# Side-chain substitutions in a minibinder against a Sel1 repeat family protein

A phenylalanine marks the binding site on the target, a Sel1 repeat family protein. It belongs to a helical patch rich in leucine and valine and bordered by acidic side chains. The binder is a three-helix minibinder of 67 residues. All structures and binding effects described here are computed, not measured.

Target sequence: MRNRFVVMLLTSAVALSASFAQAATRSNGPIEMAKVEDPASEMKCLEAFVNSEFDFAHSLCLSLAQQGMPDAQLVTGLMYALGEGTEQNSNLAKLWLKEAVRNGSLEAKEALVDLKLAD

Starting binder sequence: MTKAEQYNAELKRQTEENGDRQSLLILVQAAADILQLKKENPDAPDEEYEKIYKKYKKELEEQKALL

Helix 2 of the binder supplies most of the starting interface, with Val28 lying against target Leu46, Phe49 and Val75. From helix 1, Lys12 and Thr15 reach target Asn51 and Val50. Each variant is built on and compared with the reference, the best design so far.

## 1. Q36R

Binder Gln36, late in helix 2, rests against target Leu82 and Leu115. Substituting arginine gives a predicted gain, and the variant becomes the reference. Arg36 keeps only the Leu82 contact, while binder Lys39 gains a hydrogen bond to that leucine's backbone. The benefit may come from better seating of this end of the helix.

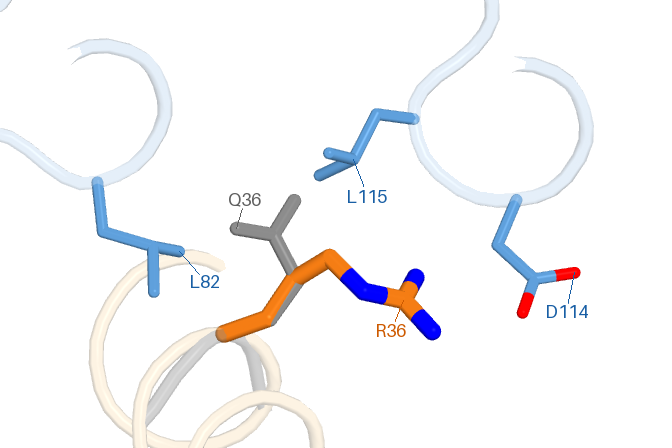
Q36R beside target Leu82, Asp114 and Leu115, with the old side chain gray, the new one orange and target residues blue. Only one of the repeated predictions is pictured each time, with dashes for its possible hydrogen bonds; the description keeps to bonds found in a majority of the models.

## 2. D20N, R21V and R36K

Binder Asp20, in a loop, grazes target Met43. Arg21 contacts the same methionine and forms a salt bridge with target Asp71, and Arg36 meets target Leu82. The variant ranks far worse. Val21 retains Met43 but cannot pair with Asp71, Lys36 shifts to target Leu115, and Asn20 makes no lasting contact. Binder Lys12, Thr15 and Ala32 also lose contacts, suggesting a broad disturbance that cannot be assigned to one substitution.

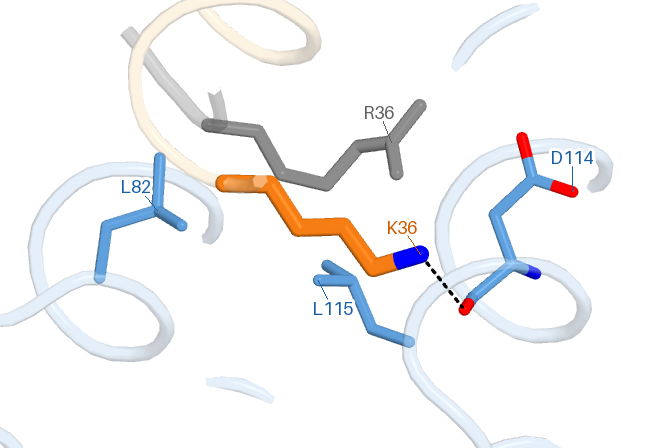
R36K near target Leu82, Asp114 and Leu115, with the old binder superimposed on the new pose.

## 3. Q6E, Q22E and Q29K

Binder Gln6, in helix 1, has no stable target partner. In helix 2, Gln22 hydrogen-bonds to target Glu107, while Gln29 touches Glu107 and hydrogen-bonds to target Glu110. The ranking is essentially unchanged, so the reference stays. Glu6 and Glu22 stand clear of the target, and Lys29 forms a salt bridge with Glu110, possibly offsetting the lost hydrogen bonds.

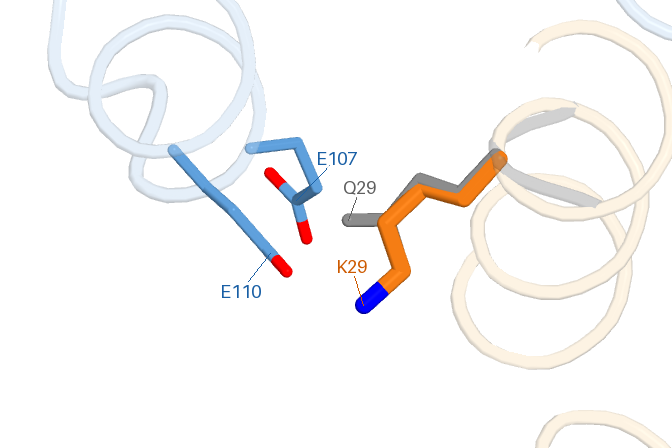
Q29K with target Glu107 and Glu110.

## 4. Q6K, R21L, A32T and E59R

Binder Arg21 engages target Met43 and Asp71, and Ala32 sits against target Phe49 and Leu78. Neither Gln6 nor Glu59, in helix 3, holds a target contact. This combination is superior by the score and becomes the reference.

Arg59 forms a salt bridge with target Glu110. Leu21 and Thr32 only brush the surface, Lys6 remains unengaged, and binder Lys12 now hydrogen-bonds to target Asn51. Replacing a negative charge with a positive one near the acidic border plausibly helps, although that change is not isolated.

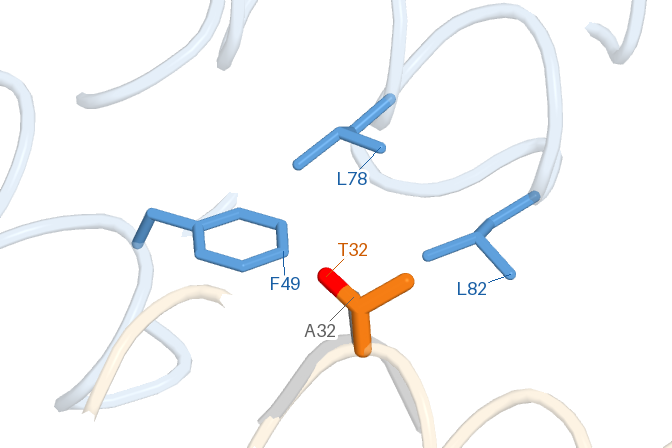
A32T with target Phe49, Leu78 and Leu82.

## 5. L27F

Binder Leu27, in helix 2, leans on target Val50. With phenylalanine here, predicted binding is about the same, and leucine is retained. The ring also meets Val50 and finds no further partner, so its extra bulk appears to add little.

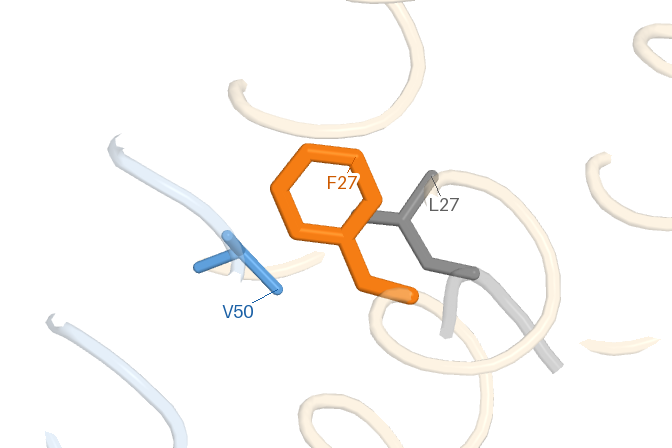
L27F beside target Val50.

## 6. L21V, L24I and L25S

These binder leucines lie early in helix 2. Leu21 skims target Met43, Leu46 and Asp71; Leu24 contacts target Leu46 and Glu47; and Leu25 covers target Leu46, Asp71 and Glu107. A large predicted loss follows. Val21 and Ile24 both reach Met43, and Ile24 keeps Leu46, but Ser25 scarcely reaches the former partners of Leu25. Binder Gln29 also loses its hydrogen bond to target Glu110. Reduced packing at position 25 is a likely contributor, and the β-branched valine and isoleucine may suit the helix less well than leucine.

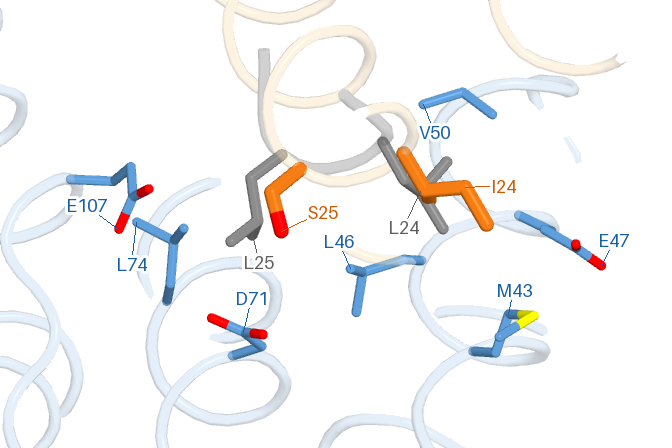
L24I and L25S among target Met43, Leu46, Glu47, Asp71 and Glu107.

## 7. L21R

Binder Leu21, in light contact with target Met43, Leu46 and Asp71, reverts to arginine. The variant ranks level with the reference and is not adopted. Arg21 restores the Asp71 salt bridge and firmer contact with Met43, while binder Gln22 loses its hydrogen bond to target Glu107. These changes may cancel, and R21L seems unlikely to explain the gain in variant 4.

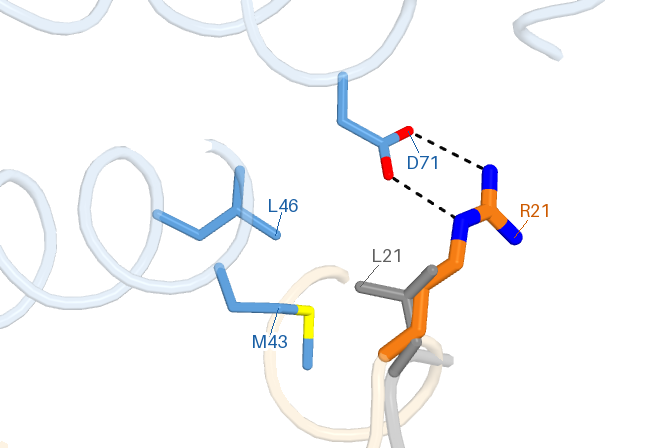
L21R with target Met43, Leu46 and Asp71.

## 8. Q29K, A31L, T32A and R36Q

Along binder helix 2, Gln29 engages target Glu107 and Glu110, Ala31 and Thr32 lightly touch the patch around target Phe49, and Arg36 now hydrogen-bonds to the backbone of target Asp114. Together the substitutions are predicted to impair binding.

Lys29 pairs with Asp114, Leu31 spreads over target Phe49, Val50 and Phe54, Ala32 meets target Leu78, and Gln36 keeps the backbone bond. Binder Lys39, however, loses target Leu82 and its salt bridge with target Glu84. Added bulk at position 31 might displace the helix end, but the cause is unresolved.

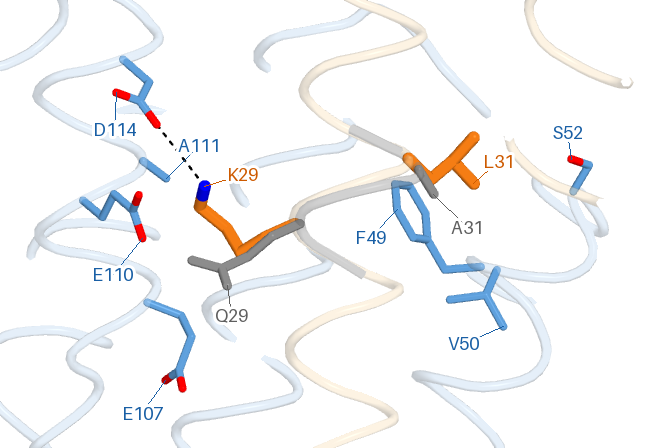
Q29K and A31L near target Phe49, Val50, Glu107, Glu110 and Asp114.

## 9. L25M, L27V and R36I

Binder Leu25 lies across target Leu46, Asp71 and Glu107, Leu27 meets target Val50, and Arg36 bonds to the target backbone at Asp114. By the score, this variant is greatly inferior. Met25 adds target Leu74, Val27 keeps Val50, and Ile36 trades the hydrogen bond for contact with target Leu115. That lost bond or the added β-branching may matter, but the contacts do not readily explain so large a drop.

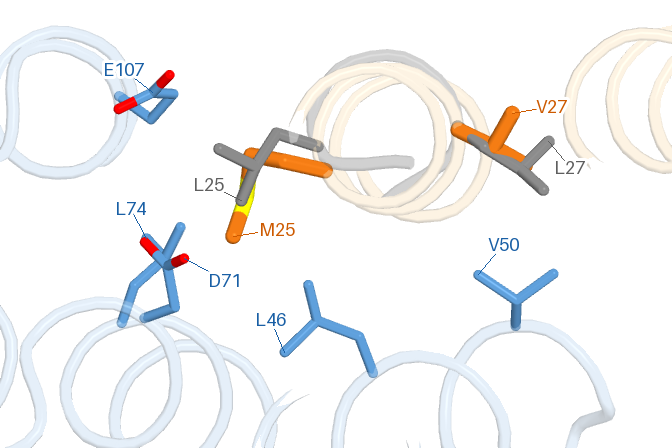
L25M and L27V with target Leu46, Val50, Asp71, Leu74 and Glu107.

## 10. T32A

Binder Thr32, which grazes target Phe49, Leu78 and Leu82, returns to alanine. The predicted effect is neutral, and the reference keeps threonine. Ala32 settles against Phe49 and Leu78, and binder Lys55 gains a salt bridge with target Glu110. Either small residue appears to fit, which further points toward E59R in variant 4.

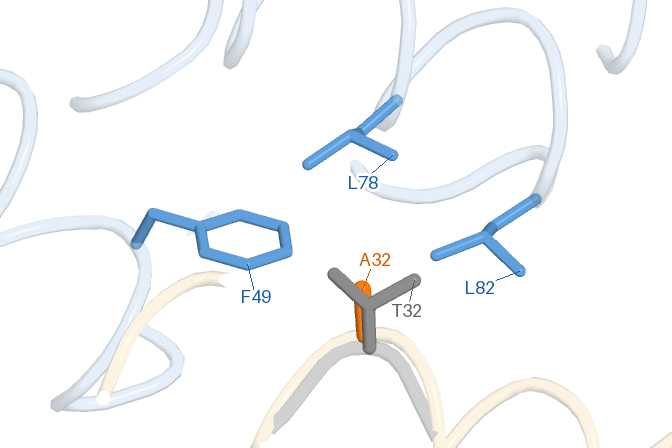
T32A with target Phe49, Leu78 and Leu82.

## 11. L21D

Aspartate replaces binder Leu21, a loose neighbor of target Met43, Leu46 and Asp71. The design ranks far worse. Asp21 touches Met43, and binder Val28 loses target Val50. Since leucine and arginine perform alike here, the likely problem is a negative charge close to Asp71, perhaps compounded by the cost of stripping water from a carboxylate.

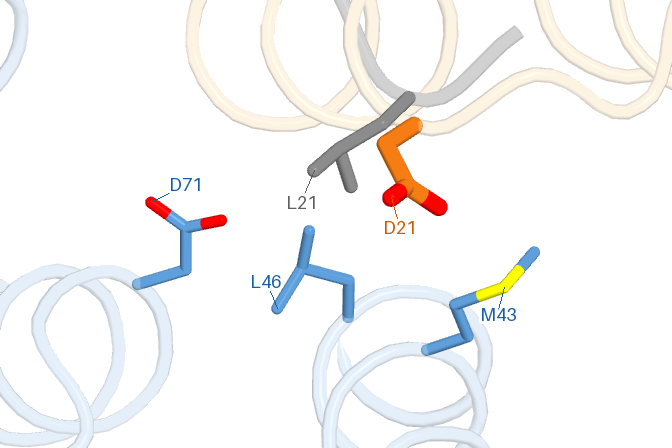
L21D with target Met43, Leu46 and Asp71.

## 12. L27A

Binder Leu27, against target Val50, is shortened to alanine. The ranking hardly moves, and the reference stands. Ala27 still reaches Val50, while contacts elsewhere are both gained and lost. With alanine, leucine and phenylalanine all comparable, side-chain size seems to matter little here.

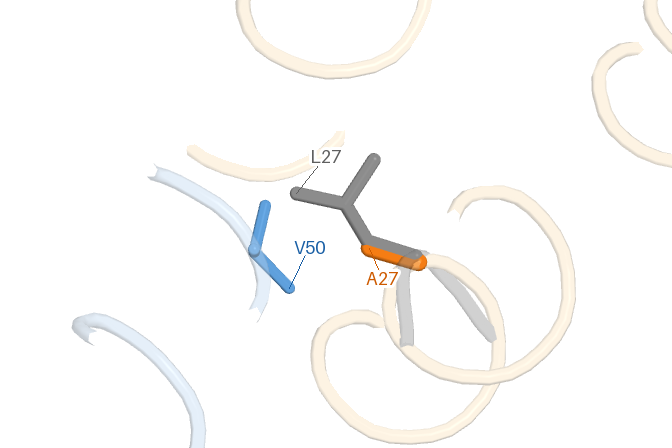
L27A beside target Val50, with the old binder superimposed on the new pose.

## 13. V28A, Q29K, T32I and R59K

Binder Val28 nestles among target Leu46, Phe49 and Val50, with Thr32 loosely beside Phe49. Gln29 touches target Glu107, and both Gln29 and Arg59 engage target Glu110. The predicted loss is large.

Ala28 retains only Leu46, and Lys59 has no lasting partner. Lys29 pairs with Glu107, Ile32 contacts target Phe49 and Leu78, and binder Lys39 loses target Glu84. Thinner central packing and the lost Glu110 interactions are plausible causes, though their shares cannot be separated.

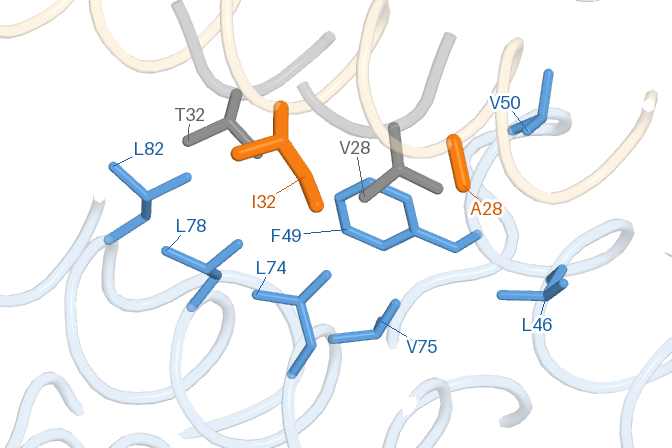
V28A and T32I among target Leu46, Phe49, Val50, Val75 and Leu78.

## 14. R36P

Proline replaces binder Arg36, which hydrogen-bonds to the backbone of target Asp114. This is predicted to impair binding severely. Pro36 touches target Leu82, but the hydrogen bond is gone and binder Lys39 loses packing against target Leu82 and Glu84. Proline lacks the amide hydrogen needed for helical bonding, so it probably distorts this part of helix 2.

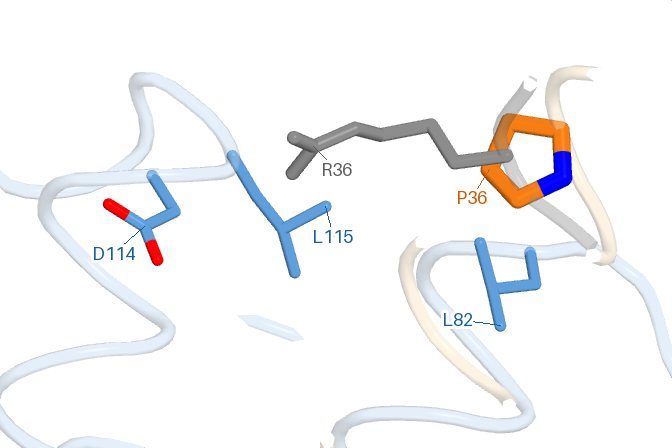
R36P near target Leu82, Asp114 and Leu115.

## 15. L25S

Binder Leu25, spanning target Leu46, Asp71 and Glu107, is now changed to serine on its own. The result is far inferior by the score. Ser25 hydrogen-bonds to Asp71 and touches Glu107 but gives up Leu46, and binder Gln29 again loses its bond to target Glu110. A new hydrogen bond apparently cannot replace the leucine's nonpolar packing. This substitution could account for much of the loss in variant 6.

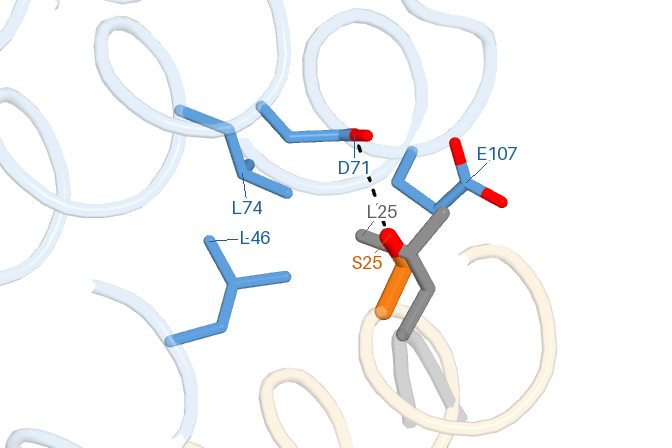
L25S with target Leu46, Asp71, Leu74 and Glu107.

## 16. N8Y, L21R and T32A

Binder Asn8, in helix 1, makes no persistent target contact. Leu21 brushes target Met43, Leu46 and Asp71, and Thr32 skims target Phe49, Leu78 and Leu82. The variant ranks better and becomes the reference.

Tyr8 hydrogen-bonds to the backbone of target Val50. Arg21 lies against Met43 and forms salt bridges with target Glu42 and Asp71, Ala32 meets Leu78, and binder Lys55 pairs with target Glu110. Because L21R and T32A are each neutral alone, the longer reach of tyrosine is the likeliest explanation, although a joint effect remains possible.

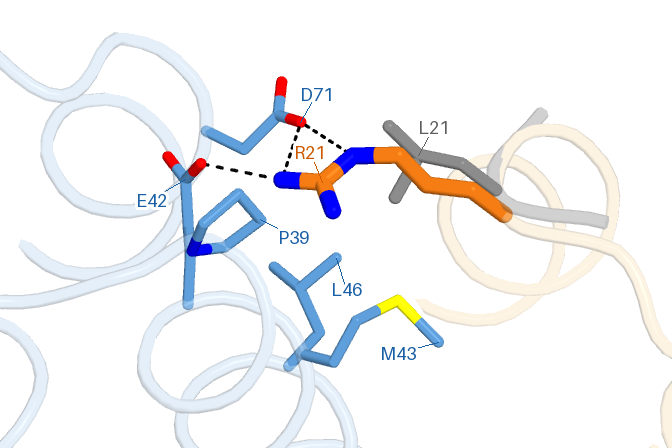
L21R among target Pro39, Glu42, Met43, Leu46 and Asp71.

## The resulting design and the target's preferences

Variant 16 is the best design overall and ranks far better than the start. It carries Q6K, N8Y, Q36R and E59R, with positions 21 and 32 back at their original residues.

Final binder sequence: MTKAEKYYAELKRQTEENGDRQSLLILVQAAADILRLKKENPDAPDEEYEKIYKKYKKRLEEQKALL

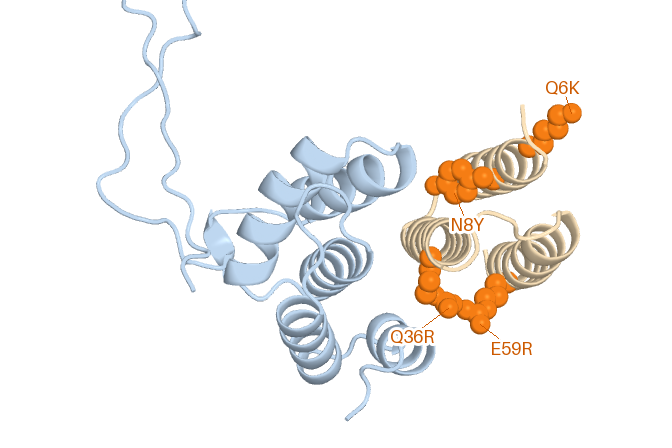
The final complex, with the target pale blue, the binder pale orange and side chains that differ from the start as orange spheres.

The predictions favor an unbroken helix that lays binder Leu24, Leu25, Val28 and Leu35 across the target's nonpolar patch around Leu46, Phe49 and Leu82. Evidence for a sizable hydrophobic side chain is clearest at position 25, whereas support for Val28 comes from a combined variant. Position 32 accepts alanine or threonine, and position 27 tolerates small and large nonpolar residues.

Around this core, the predictions favor positive or hydrogen-bonding side chains. Binder Lys55 and Arg59 face target Glu110, binder Gln22 and Gln29 meet target Glu107 and Glu110, and binder Tyr8 reaches the target backbone. Binder position 21 accepts arginine or leucine. Arginine is preferred to glutamine at position 36, although it holds no steady contact in the final model.

The changes to avoid, by these predictions, are aspartate at binder position 21, serine at 25 and proline at 36. Extra contacts alone are a poor guide, since several variants add them and still rank worse.